Side-chain replacements in a minibinder against ribonuclease VapC

This site on ribonuclease VapC, from the PVC group, poses a problem of mixed chemistry. Hydrophobic side chains lie among histidines, charged groups and exposed backbone, so a binder must cover the greasy parts without leaving polar atoms stranded.

The target sequence is MTASGVSLVDANVWLALAVGTHFHHAPARSWFDGQLDGSCAFCRITQLALLRHLTNSKVMGSSDVQSQGQAWQTYENIRADPRVVYLDEPIGLTPVFKLLTHSSSPAHKQWTDAYLAAFAECLSLEVVTFDTGFKASPGQHVRLLTPNP

The 66-residue starting binder is SKQELVDRVIELYEENNGHVPGMVEYADGKRQLVDLVSMSKAEARAFLETLNESQLQRAIDAAEDQ

Modelled complex:
Amino acid sequence: MTASGVSLVDANVWLALAVGTHFHHAPARSWFDGQLDGSCAFCRITQLALLRHLTNSKVMGSSDVQSQGQAWQTYENIRADPRVVYLDEPIGLTPVFKLLTHSSSPAHKQWTDAYLAAFAECLSLEVVTFDTGFKASPGQHVRLLTPNP
Amino acid sequence: SKQELVDRVIELYEENNGHVPGMVEYADGKRQLVDLVSMSKAEARAFLETLNESQLQRAIDAAEDQ
Repeated sequence: MTASGVSLVDANVWLALAVGTHFHHAPARSWFDGQLDGSCAFCRITQLALLRHLTNSKVMGSSDVQSQGQAWQTYENIRADPRVVYLDEPIGLTPVFKLLTHSSSPAHKQWTDAYLAAFAECLSLEVVTFDTGFKASPGQHVRLLTPNP
Repeated sequence: SKQELVDRVIELYEENNGHVPGMVEYADGKRQLVDLVSMSKAEARAFLETLNESQLQRAIDAAEDQ
């Protein structure tokens, strides 16, 4: 089965795209410039992650940290691009998500990545990420963006 | 010590599955948002060893807030 042509874009890519001083801004921009209309998806979790990072002074630094209003504007500017869509959580996510989260250890930091993998699996989406450790579901296509082309 | 701070960031890197974004301000005044998710552990350590203690403490603070 081929992917649907729509990509679920990880928050680390959205952050790189949104912040011009991000050290991966150029590779994120280069990838995004090549995308088709409607092909780059947010979901609730990646929306929340972007907003949280932009409003976190420990992440952005005191000079660049955004207010909640500013963070919403940053998000809405990205959403205004015809390449960007928002996808609601698919029906049937929970069984797939549970299947991916059977670790015998607590693994408390893996929940978000497993959620994204399950989301993408339910809708046959490619996952796009800078995260070299992203744990995909079996057979799922992950596009790993490289920091240096 | 600087080595202890680097070790602490690496520990948090492993706990956060590489999700440690943080602003670095360089001596020339340039600011760059760095995220270790795209690096191996060895690459992350090499990068962190180029930072001063203030920069490393900022990275620790950001990662602990995740």

All structures and effects here come from computational prediction, and none has been confirmed by experiment. Each mutant is built on and compared with the template, the best design so far. Replacements always refer to the binder.

Mutant 1. N16Q/D65Y weakens predicted binding. In the first helix, N16 hydrogen-bonds to target K109, which the longer glutamine only grazes. In the third helix, tyrosine still lies against target K58 but gives up the aspartate's hydrogen bonds to R52 and N56. Either polar loss could be responsible.

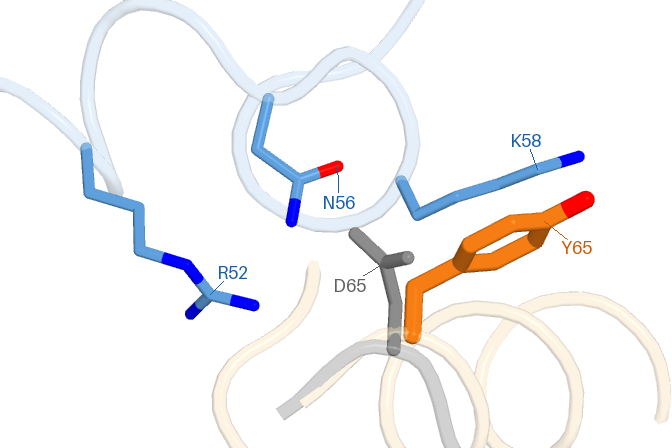
D65Y near target R52, N56 and K58, with the old side chain gray, the new one orange and target residues blue. Only one of the repeated predictions is pictured each time, with dashes for its possible hydrogen bonds; the text follows the consensus of the predictions, so the two can differ.

Mutant 2. With P21Y/L33F, predicted binding is stronger, and this becomes the template. On the first strand, tyrosine keeps proline's contact with target V59 and adds packing and a hydrogen bond to H53. On the second, phenylalanine trades target V19 for M60 while retaining L15, H22, V59 and the backbone bonds to T21 and F23. Both rings plausibly cover more hydrophobic surface, although their contributions cannot be separated.

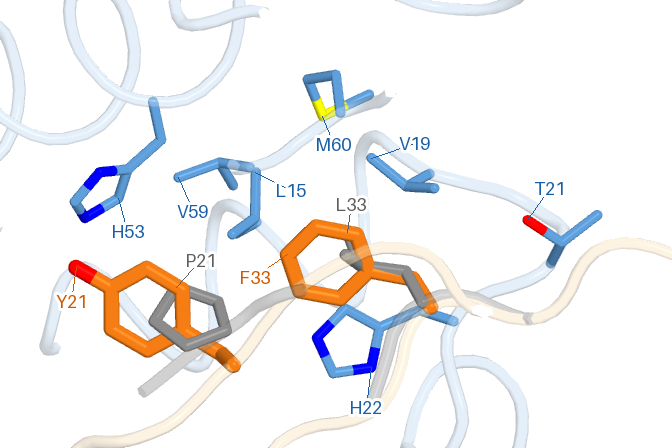
P21Y and L33F with target L15, H22, H53, V59 and M60.

Mutant 3. Predicted binding is far weaker for M23F/S54A. Binder position 54 makes no lasting target contact either way. On the first strand, F23 preserves methionine's backbone bond to target V59 and packing on M60 but loses D64. A rigid ring may fit here less well than a flexible chain.

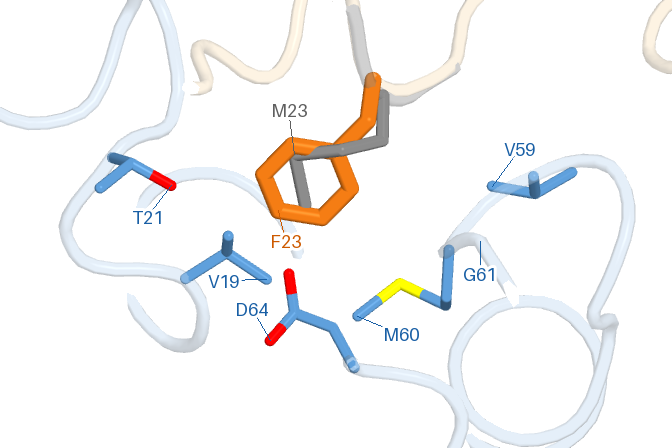
M23F beside target V59, M60 and D64.

Mutant 4. R31K/F33L gives much weaker predicted binding. Lysine keeps the salt bridge to target D64 and hydrogen-bonds to S63, but lacks arginine's packing against both. Leucine again touches target V19 instead of M60. Even conservative replacements seem able to sacrifice useful packing.

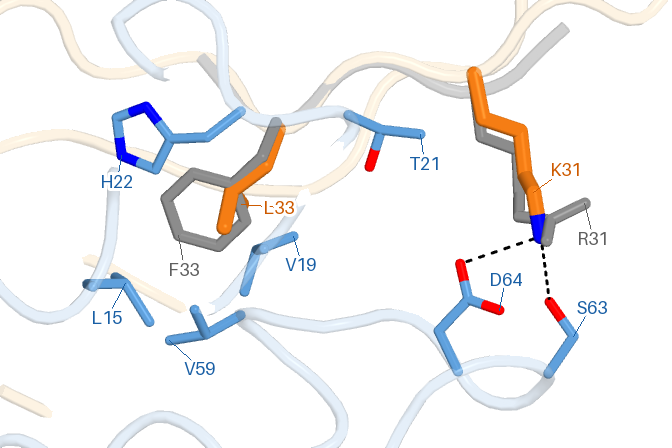
R31K and F33L with target V19, V59, S63 and D64.

Mutant 5. For R31Y/Q32Y, predicted binding is far weaker, and the binder cannot be placed reliably. The template uses these second-strand residues for a salt bridge to target D64 and packing on target F23. Tyrosine cannot supply the positive charge, but the new contacts are unknown.

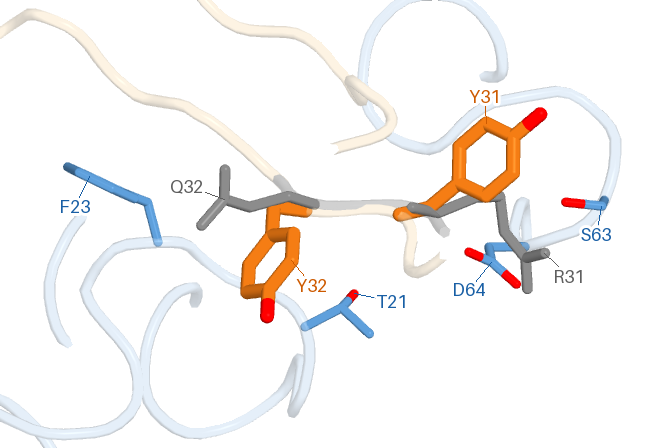
R31Y and Q32Y near target F23, S63 and D64.

Mutant 6. V34F/V37S sharply weakens predicted binding. Binder residue 34 only brushes target F23, before and after. In the following loop, serine keeps valine's backbone bonds to target T132 and its contact with D131 but loses F130, suggesting that this aromatic ring wants a hydrophobic partner.

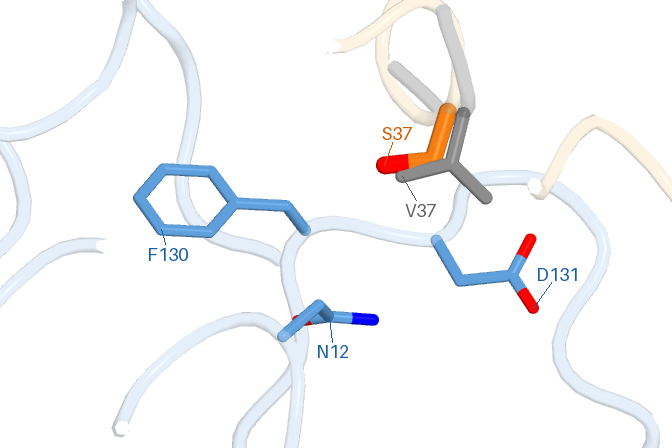
V37S beside target N12, F130 and D131.

Mutant 7. Predicted binding is about the same with D35E/D65N, so the template stays. The longer glutamate on the second strand settles against target H22 and H24. Asparagine loses the salt bridge to target K58 but still packs there and bonds to N56 through its backbone. The changes may be minor, or may cancel.

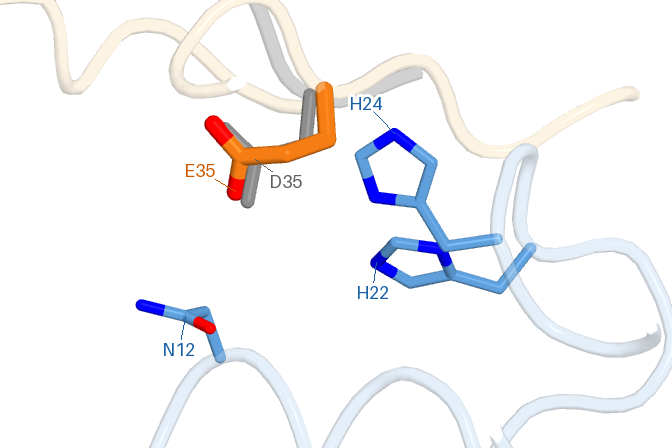
D35E near target N12, H22 and H24.

Mutant 8. N17Y/F33T makes predicted binding much weaker. The loop tyrosine gains packing on target K109 and Q110. Threonine hydrogen-bonds to the target backbone at V59 but gives up packing on L15, V59 and M60, and binder M23 loses its own backbone bond to V59. A small polar residue probably leaves this hydrophobic patch underfilled.

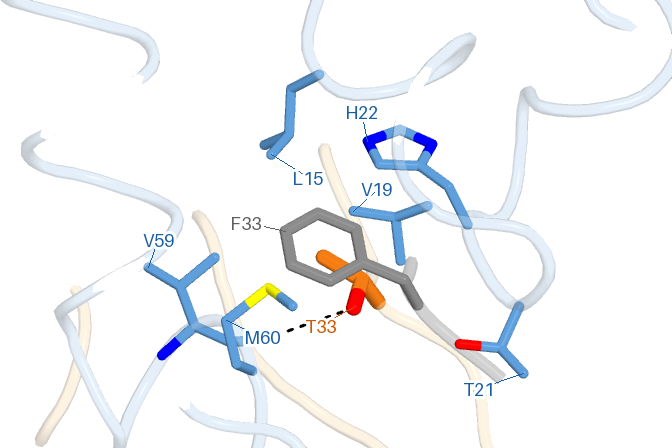
F33T among target L15, H22, V59 and M60.

Mutant 9. E14D/H19K strengthens predicted binding and is carried forward. Position 14, in the first helix, has no stable target contact. In the nearby loop, histidine's hydrogen bond and packing with target D131 give way to a lysine salt bridge with D113. That charge pair is the likelier cause, though it is not tested alone.

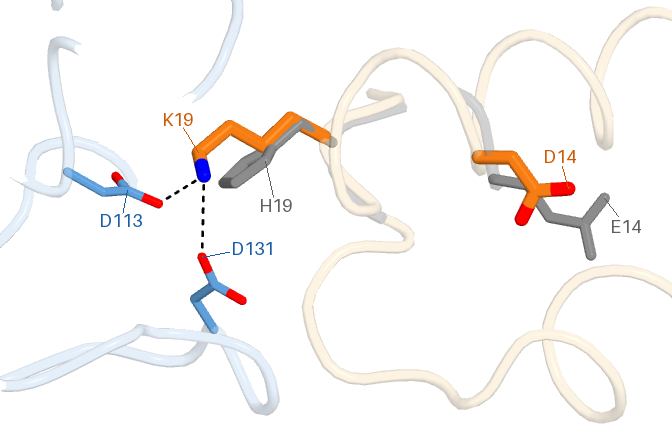
E14D and H19K with target D113 and D131.

Mutant 10. Under K19P/F33M, predicted binding becomes far weaker. Proline abolishes the salt bridge to target D113. Methionine keeps all of phenylalanine's partners and adds target V19, though it is more flexible. Binder M23 and R31 also lose packing on target D64, so several causes are possible.

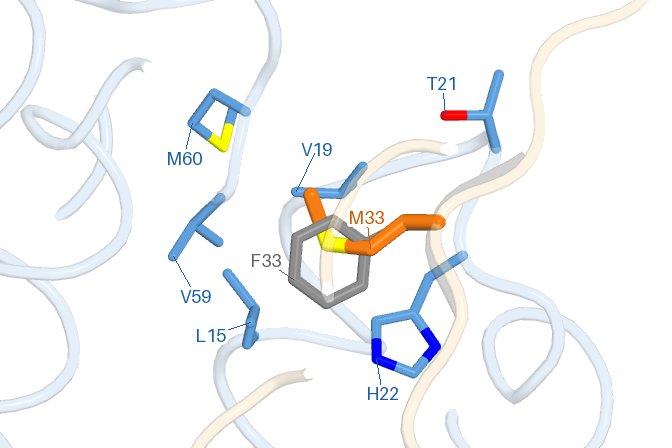
F33M among target L15, V19, H22, V59 and M60.

Mutant 11. F33W/D35H leaves predicted binding much weaker, with no trustworthy model of the complex. In the template, F33 nestles among target L15, H22, V59 and M60, and D35 rests on H24. Tryptophan may be too bulky, but that is conjecture.

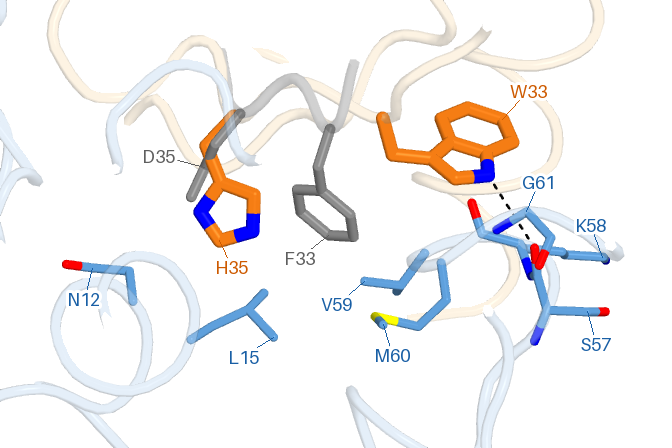
F33W and D35H with target N12, L15, V59 and M60.

Mutant 12. Predicted binding is far weaker with R31H/F33A, and the binder's placement is uncertain. Histidine is shorter than the arginine that pairs with target D64 and is mostly neutral, while alanine removes the ring against L15 and M60. Two anchors are presumably lost together.

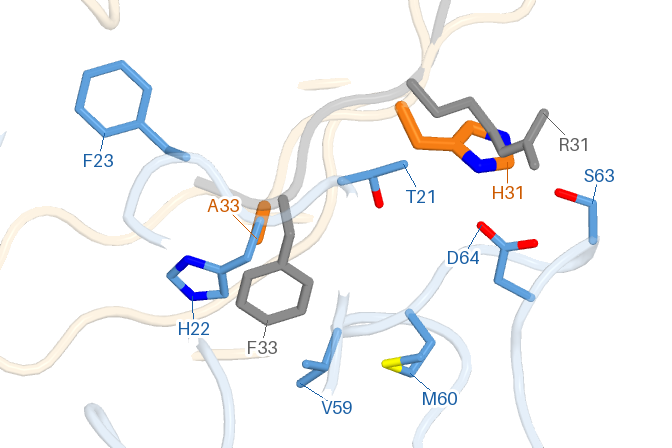
R31H and F33A near target H22, V59, M60 and D64.

Mutant 13. K19Y/V37I greatly weakens predicted binding. Tyrosine replaces the salt bridge with hydrogen bonds to target D113 and D131. Isoleucine still packs on target F130 and D131 but loses the backbone bonds to T132, perhaps because its extra carbon displaces the loop.

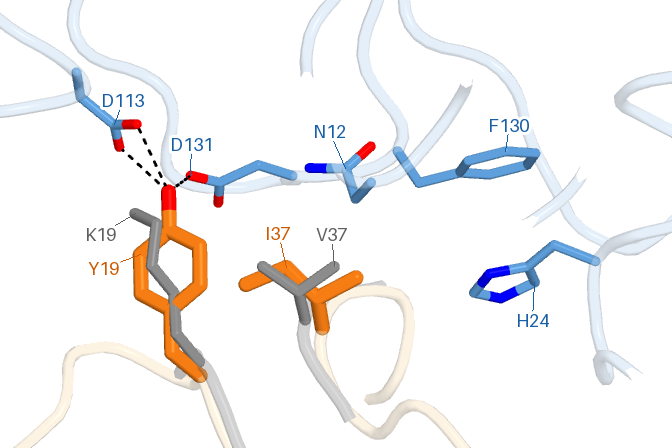
K19Y and V37I with target D113, F130 and D131.

Mutant 14. K19H/Y21L leaves predicted binding essentially unchanged, and the template stands. Histidine exchanges the salt bridge to target D113 for a hydrogen bond to D131, while leucine packs on H53 and V59 as tyrosine does. Neither lysine nor tyrosine appears indispensable, although one replacement could be offsetting the other.

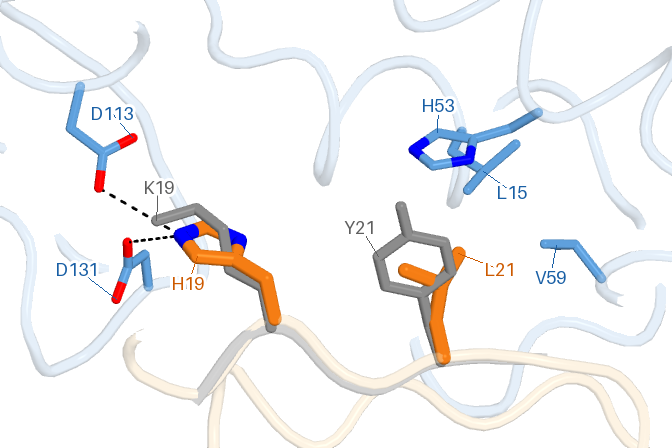
K19H and Y21L with target H53, V59, D113 and D131.

Mutant 15. N16L/G22F makes little difference to predicted binding and is not kept. Leucine swaps a hydrogen bond to target K109 for packing, which lysine's long carbon chain allows. On the first strand, phenylalanine hardly reaches target V59, just like the glycine before it.

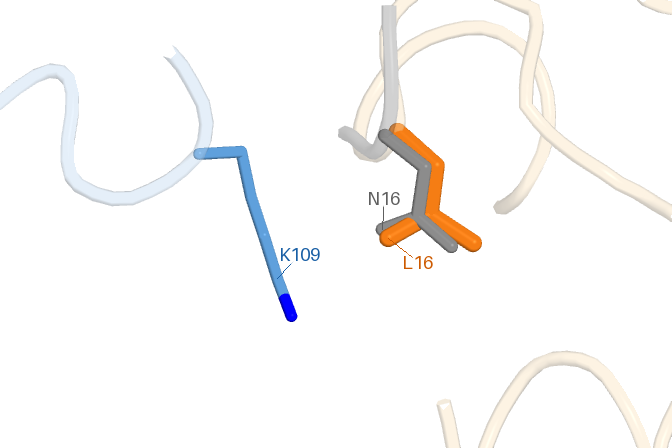
N16L beside target K109.

Mutant 16. Predicted binding is stronger with D61E/D65S, which becomes the template. In the third helix, residue 61 only skims target K58 in either form, and serine keeps aspartate's hydrogen bond to N56 and packing on K58. Binder A62 loses its contact with K58. These contacts do not explain the gain.

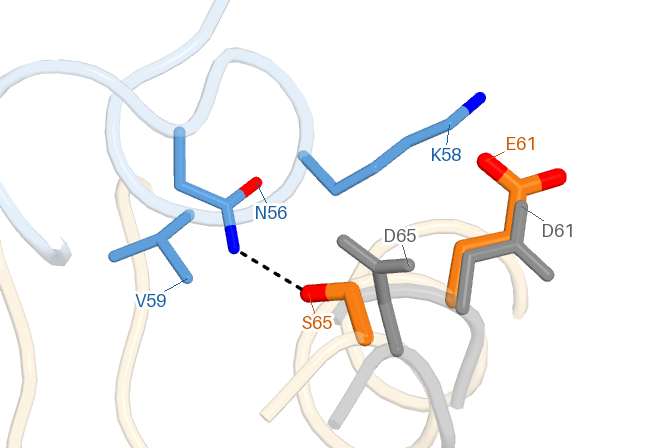
D61E and D65S near target N56, K58 and V59.

The best design overall is mutant 16, which combines E14D/H19K/P21Y/L33F/D61E/D65S. Its modelled interface is confident, and its predicted binding is far stronger than that of the starting binder.

Its sequence is SKQELVDRVIELYDENNGKVYGMVEYADGKRQFVDLVSMSKAEARAFLETLNESQLQRAIEAAESQ

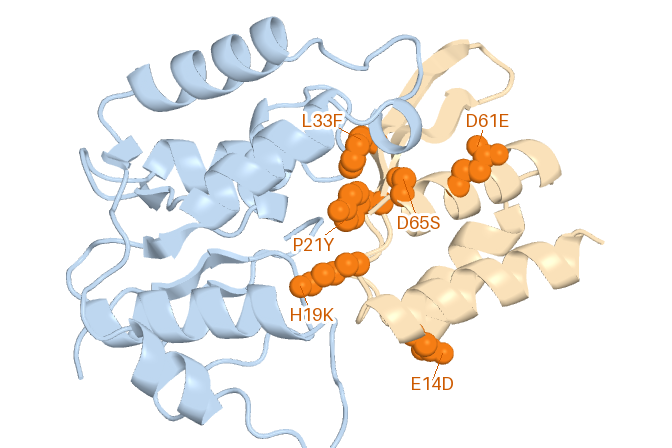
The final complex, with the target pale blue, the binder pale orange and side chains that differ from the start as orange spheres.

The predictions favor a binder that pairs its backbone with the target's at T21, F23, V59 and T132 and fits hydrophobic side chains closely around those bonds. Binder position 33 is central, with phenylalanine preferred against target L15, H22, V59 and M60. Methionine suits position 23 beside target M60 and D64, tyrosine or leucine suits 21 over H53 and V59, and valine suits 37 against F130.

Around this core, the predictions favor arginine at binder position 31 for target D64, lysine at 19 for D113 (or possibly histidine for D131), and a small polar residue such as serine at 65 for N56. They disfavor the mutants that resize 33 or 37, remove arginine 31, or put an aromatic ring at 23 or 65. Because every replacement is tested with a partner, these preferences for individual positions remain inferences.